Designing a minibinder against HypA

HypA is a bacterial maturation factor that helps deliver nickel to hydrogenases. The site considered here consists largely of loops, with a hydrophobic patch bordered by polar and charged residues.

Target sequence: MHELSIVEGIVTAVTESLASRPVSRVYSVRLQVGAMSGVVEEALQFSYGIATQGTILEGSILDVDHIPVEIHCDICDRDFELPGVQSFRCPACDTPSLQIRRGRELEIQSLEVEEDSDHQNHRTASGRAEKE

Starting binder, 69 residues: QNFLPPPSEEEVNRLHRELAERRENPRLAEFKEEARAYVRGIVEGGFSESITIIFINDFLDSLEKKLAQ

Predicted structure:
């Protein structure tokens, strides 16, 4: 998957997610990236800086959470974290596994945003009780 | 519509030997079914081409290890 295409998808998804909210700024985007994605973080960060110019994400931080591969082995009846993506065989019994528990992620986990706070300043009714 | 000549005696003998080998090797039939199920699992999982190749190589390496014993 091409890093620029991933970033363009992020911009689209965030823009749609925020379309109905009074968000003035996005400080950060937390992205889960599984080891099986083939994504190189350096290339992703470079593409992010370029593709977010002129969008609500301009100047925001892309915080990448790398998720290692975990497989389930039916023979051992447990999960194993793998050191890479060169093989998906159980490290204890060497049986090939297709049961990928983690490592396929490519999804936005969270956003850190600034919202219009005019709504939260309406507590003045209780604060104005001092007039009496 | 008769544009295919009958097979030669050599071709018939080769085919018979191949069919007999298939019929007499239940381990081969079992391996083929295991391979088909494994590939079906890869397709159902929706993996990329590069990951699919890794899965296929895992299966082949596992088989090679069994046969080297």

Every structure and binding outcome here is computed, and nothing is measured.

At the start, binder helices 2 and 3 and their connecting loop cover the target's Met36, Phe88, Pro96, Leu98 and Ile100. Each candidate is made from the best design so far, called the working design, and compared with it.

The first candidate carries K65Y, and the predicted outcome for binding is a large decline. Binder Lys65, on helix 3, forms a salt bridge with target Asp94. Tyrosine cannot supply that positive charge, which may be why the binder no longer has a reliable placement.

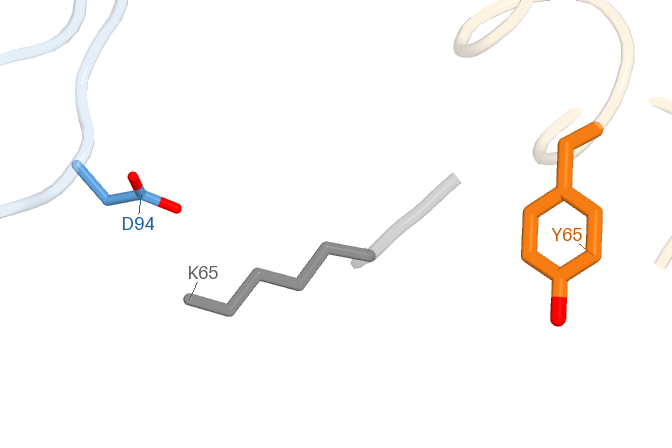
K65Y laid onto the earlier pose near target Asp94, with the old side chain gray, the new one orange and target residues blue. Only one of the repeated predictions is pictured each time, with dashes for its possible hydrogen bonds; only those that persist from model to model count as bonds in the text.

Predicted binding with I42A worsens sharply. Binder Ile42, on helix 2, rests against target Leu98, which alanine hardly reaches. The patch appears to need more hydrophobic bulk than a methyl group offers.

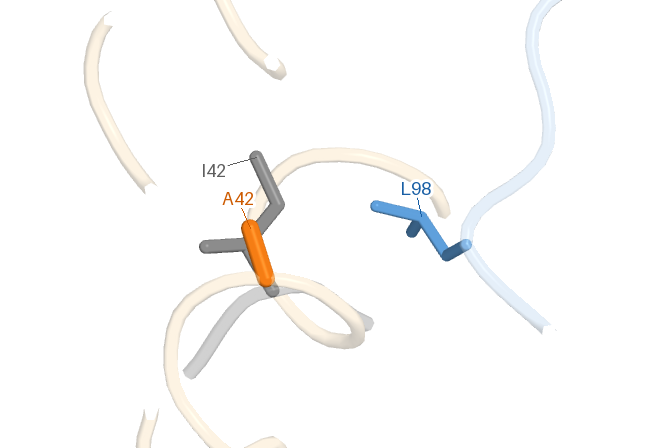
I42A beside target Leu98.

For the binder carrying I54V and F55M, both on helix 3, the modelled association is favored over the working design. Val54 keeps the contact with target Phe88 and adds Gln86. Met55 meets target Phe88, Leu98 and Ile100, as phenylalanine does, and its flexible chain may fit among them more easily. Neither mutation can be credited alone, and both enter the working design.

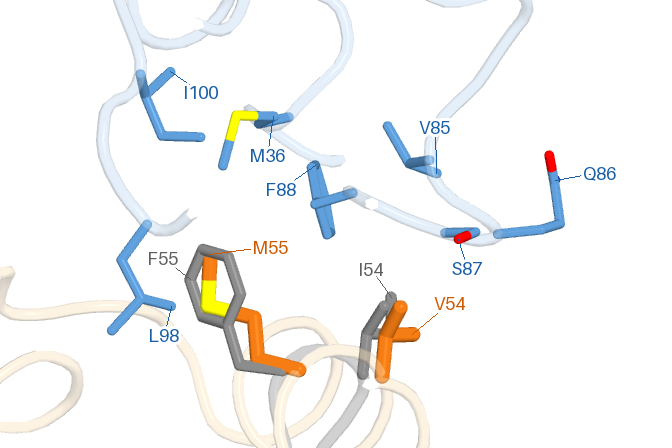
I54V and F55M among target residues including Gln86, Phe88, Leu98 and Ile100.

The prediction for D58F with K65I is severely impaired binding. Binder Asp58, on helix 3, hydrogen bonds to target Ser87 and the backbone of Phe88 while lying against Arg89 and Pro96. Binder Lys65 pairs with target Asp94, although it is also near the like charge of Arg89. Hydrophobic replacements can make neither the hydrogen bonds nor the salt bridge, and no dependable complex emerges.

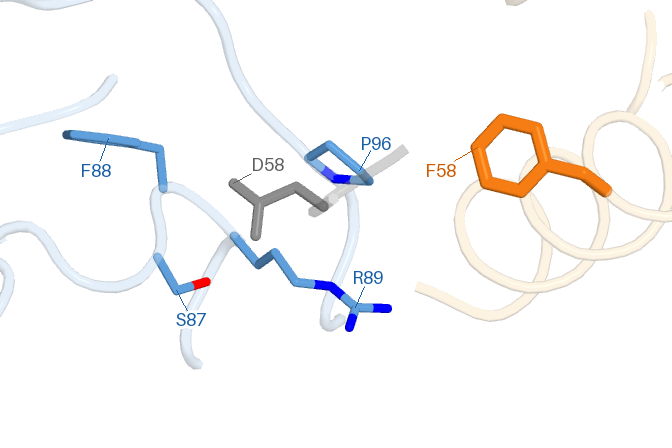
D58F laid onto the earlier pose, with target Ser87, Phe88, Arg89 and Pro96.

Next, D58M is made alone, and the computed outcome is a steep decline. Methionine touches target Ser87 and Phe88 and makes a backbone hydrogen bond with Arg89, but the aspartate's hydrogen bonds are gone. Binder Ile51 gains target Val85, while binder Tyr38 and Ser62 lose target Pro96, and binder Ile42 loses target Leu98. These scattered losses suggest that Asp58 helps position both helices.

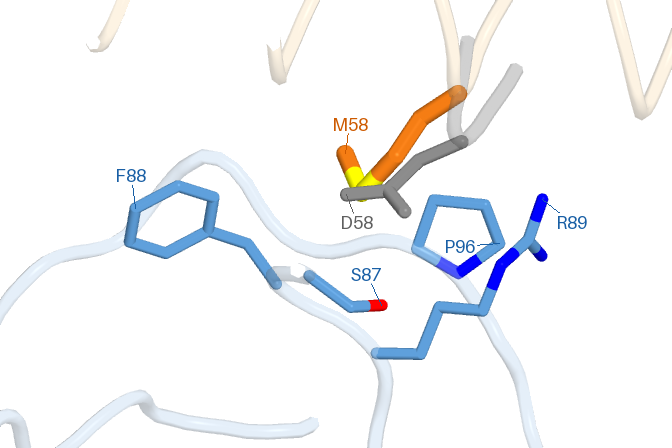
D58M with target Ser87, Phe88, Arg89 and Pro96.

Binding with G46W and I51Y is expected to worsen greatly. Gly46, in the binder's loop, makes a backbone hydrogen bond to target Arg104, and binder Ile51, on helix 3, sits against target Met36 and Phe88. Large rings could distort the loop or crowd the patch, but the candidate's placement is too uncertain to tell.

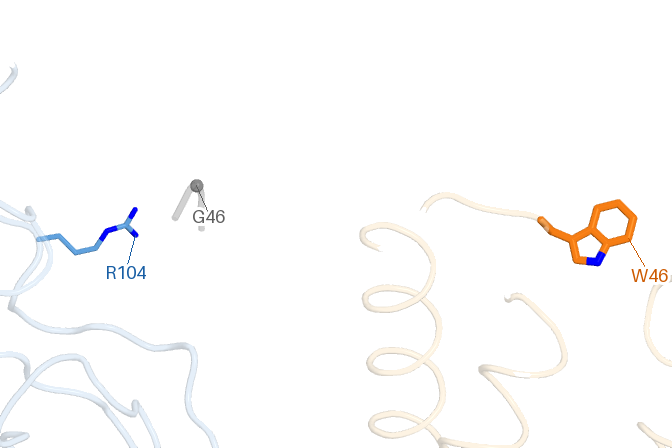
G46W laid onto the earlier pose near target Arg104.

With Y38F and M55L, the modelled association is strongly disfavored relative to the working design. Binder Tyr38, on helix 2, spans target Pro96 and Leu98, whereas phenylalanine keeps only Leu98. Binder Leu55 retains target Phe88 and Leu98 but misses Ile100, and binder Ile42 also loses target Leu98. Two conservative substitutions together seem enough to loosen the hydrophobic packing.

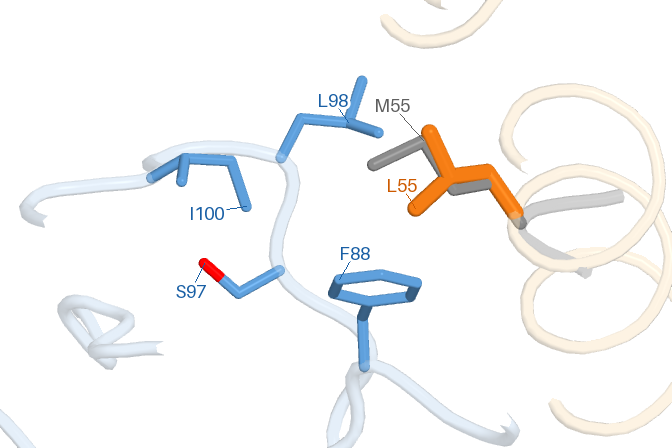
M55L with target Phe88, Ser97, Leu98 and Ile100.

The prediction for A20V is essentially unaltered binding. Neither residue at this position on binder helix 1 makes a lasting contact with the target, and the mutation is not kept.

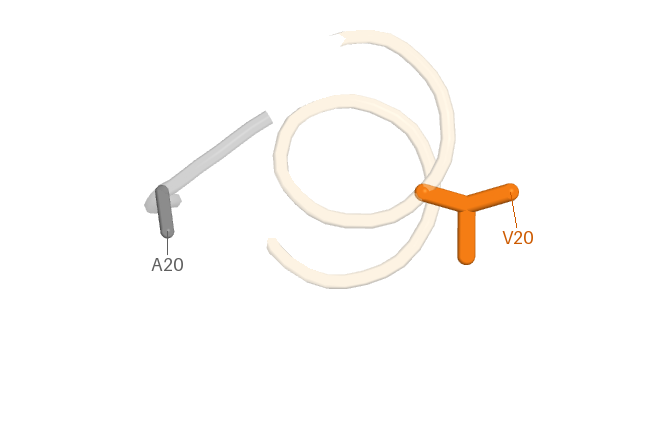
A20V, with the old binder laid onto the new pose and no target residue close enough to draw.

Another candidate combines I51V and D58P, and the predicted outcome is a large decline, with no trustworthy arrangement of the complex. Valine shortens a side chain that meets target Met36 and Phe88. Proline removes the aspartate's hydrogen-bonding group and may also bend helix 3. Either mutation could contribute.

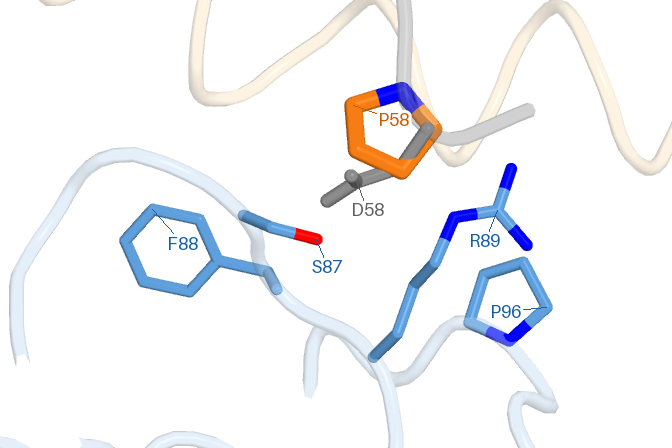
D58P with target Ser87, Phe88, Arg89 and Pro96.

Computed binding with F59V and K65N worsens. Position 59, on binder helix 3, only grazes target Pro96 with either residue. Binder Asn65 loses the salt bridge to target Asp94 and merely brushes Arg89. The missing charge is a plausible cause, though an effect of Val59 on the binder's own packing cannot be excluded.

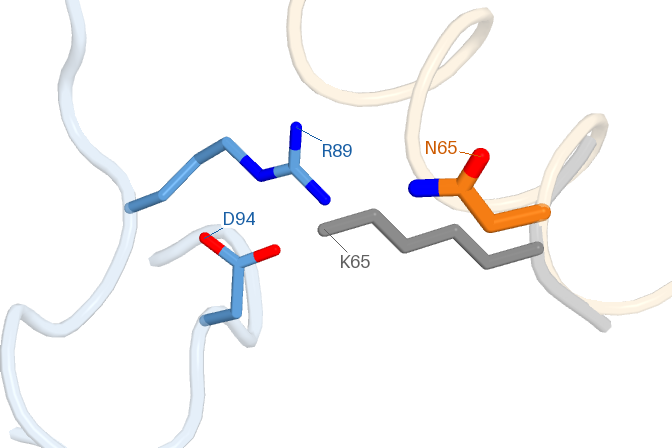
K65N with target Arg89 and Asp94.

For the binder carrying Y38F and F47Y, the predicted association is heavily disfavored. In the binder's loop, Tyr47 keeps the contacts with target Met36, Ile100 and Arg104 and adds a hydrogen bond to the Leu98 backbone. Binder Ile51 and Asp61 gain target Val85 and Arg89, respectively. However, binder Phe38 again misses target Pro96, and binder Gly46 loses its bond to target Arg104. New contacts need not compensate for lost ones. Suspicion falls on Y38F, shared with an earlier candidate, but neither pairing isolates it.

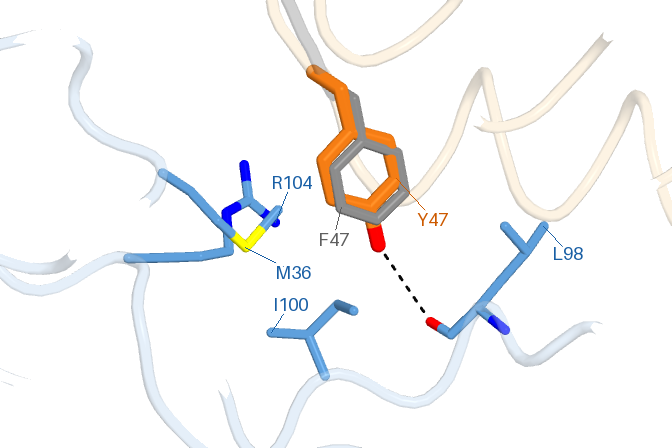
F47Y with target Met36, Leu98, Ile100 and Arg104.

Modelling Y38M with G45Y gives greatly impaired binding. Methionine replaces the ring lying on target Pro96 and Leu98. Binder Gly45, at the end of helix 2, makes a backbone hydrogen bond to target Arg104, and tyrosine may suit that turn poorly. The candidate cannot be placed reliably, so both explanations are tentative.

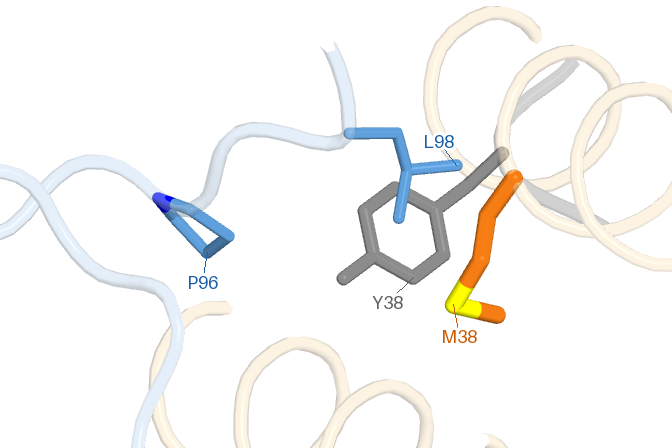
Y38M with target Pro96 and Leu98.

The mutation H16F is made on binder helix 1, and the predicted outcome is an improvement. Neither histidine nor phenylalanine here touches the target consistently, yet binder Phe3 now settles against the target helix bearing His2, Ser5 and Ile6. Phe16 may help arrange the binder's N-terminal loop, though the contacts do not show how. H16F joins the working design.

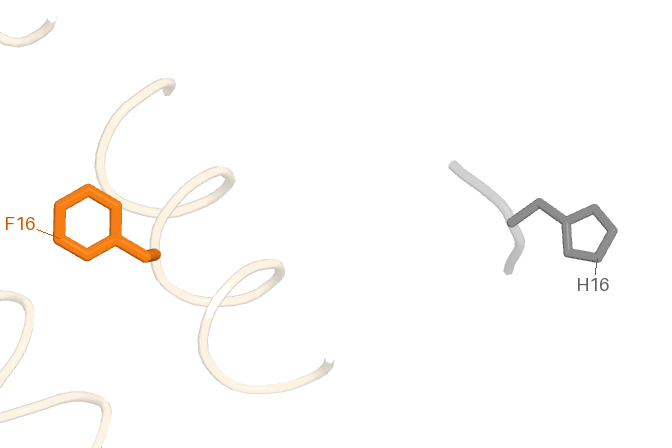
H16F, with the old binder laid onto the new pose and no target residue close enough to draw.

Predicted binding with N2M and D61E roughly holds. On binder helix 3, Glu61 preserves the salt bridge that Asp61 now makes with target Arg89. In the binder's N-terminal loop, Met2 gives up the asparagine's contact with target His2, and binder Phe3 loses target His2 and Ser5. These peripheral contacts may count for little. The working design stays as it is.

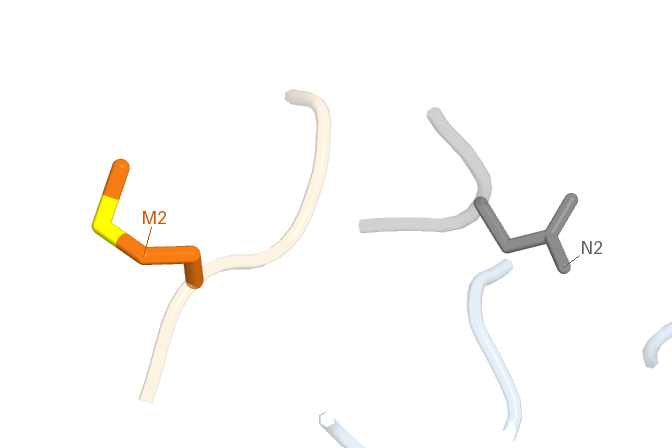
N2M, with the old binder laid onto the new pose and no target residue close enough to draw.

For the binder carrying D58K, the computed association is strongly disfavored, and no well-defined complex results. Lysine cannot accept hydrogen bonds from target Ser87 and the Phe88 backbone as aspartate can, and its positive charge would probably be repelled by target Arg89.

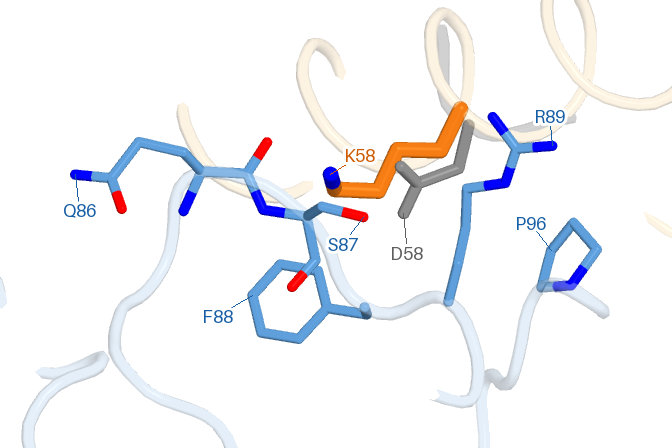
D58K laid onto the earlier pose, with target Gln86, Ser87, Phe88, Arg89 and Pro96.

The prediction for D58W with K65Y is severely impaired binding. The binder's position becomes uncertain, plausibly because bulky rings replace both the aspartate bonded to target Ser87 and Phe88 and the lysine paired with target Asp94.

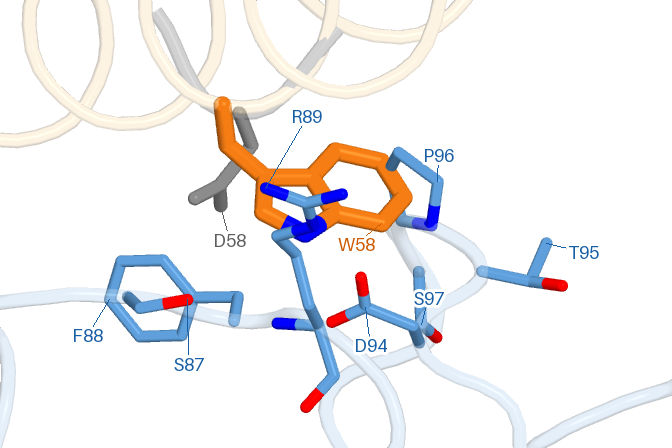
D58W laid onto the earlier pose, with target residues including Ser87, Phe88, Arg89 and Asp94.

The best design overall carries H16F, I54V and F55M. It is predicted to bind far better than the starting binder, and its interface is modelled with confidence.

Final sequence: QNFLPPPSEEEVNRLFRELAERRENPRLAEFKEEARAYVRGIVEGGFSESITIVMINDFLDSLEKKLAQ

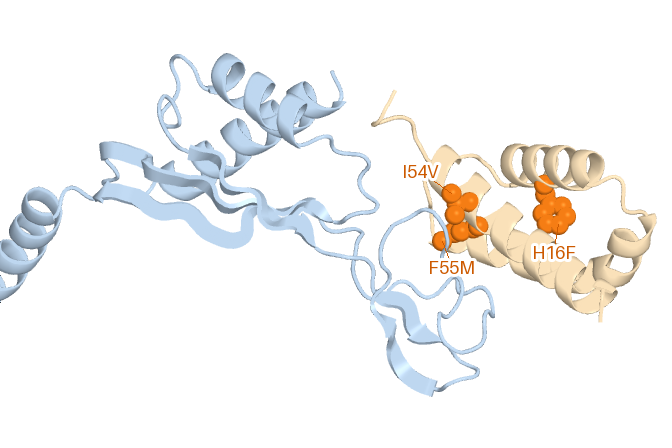
The final complex, with the target pale blue, the binder pale orange and the side chains changed by H16F, I54V and F55M as orange spheres.

The predictions favor a binder that covers HypA's hydrophobic patch with closely fitted side chains: aromatic Tyr38 and Phe47, aliphatic Ile42 and Ile51, and Val54 paired with Met55. Away from the patch, they favor Phe16 in the binder, apparently through an indirect effect.

They also favor specific polar partners around the patch. The clearest is binder Asp58, a short hydrogen-bond acceptor facing target Ser87 and the Phe88 backbone. Binder Lys65 supplies a positive charge for target Asp94, either acidic residue at binder position 61 pairs with target Arg89, and binder Gly45 and Gly46 present their backbone to target Arg104.

The changes to avoid, by these predictions, are replacing Asp58, removing the charge of Lys65 and shrinking Ile42 to alanine. Replacing Tyr38 or Ile51, or putting large rings at the two glycines, also looks unfavorable, although that evidence comes only from paired mutations.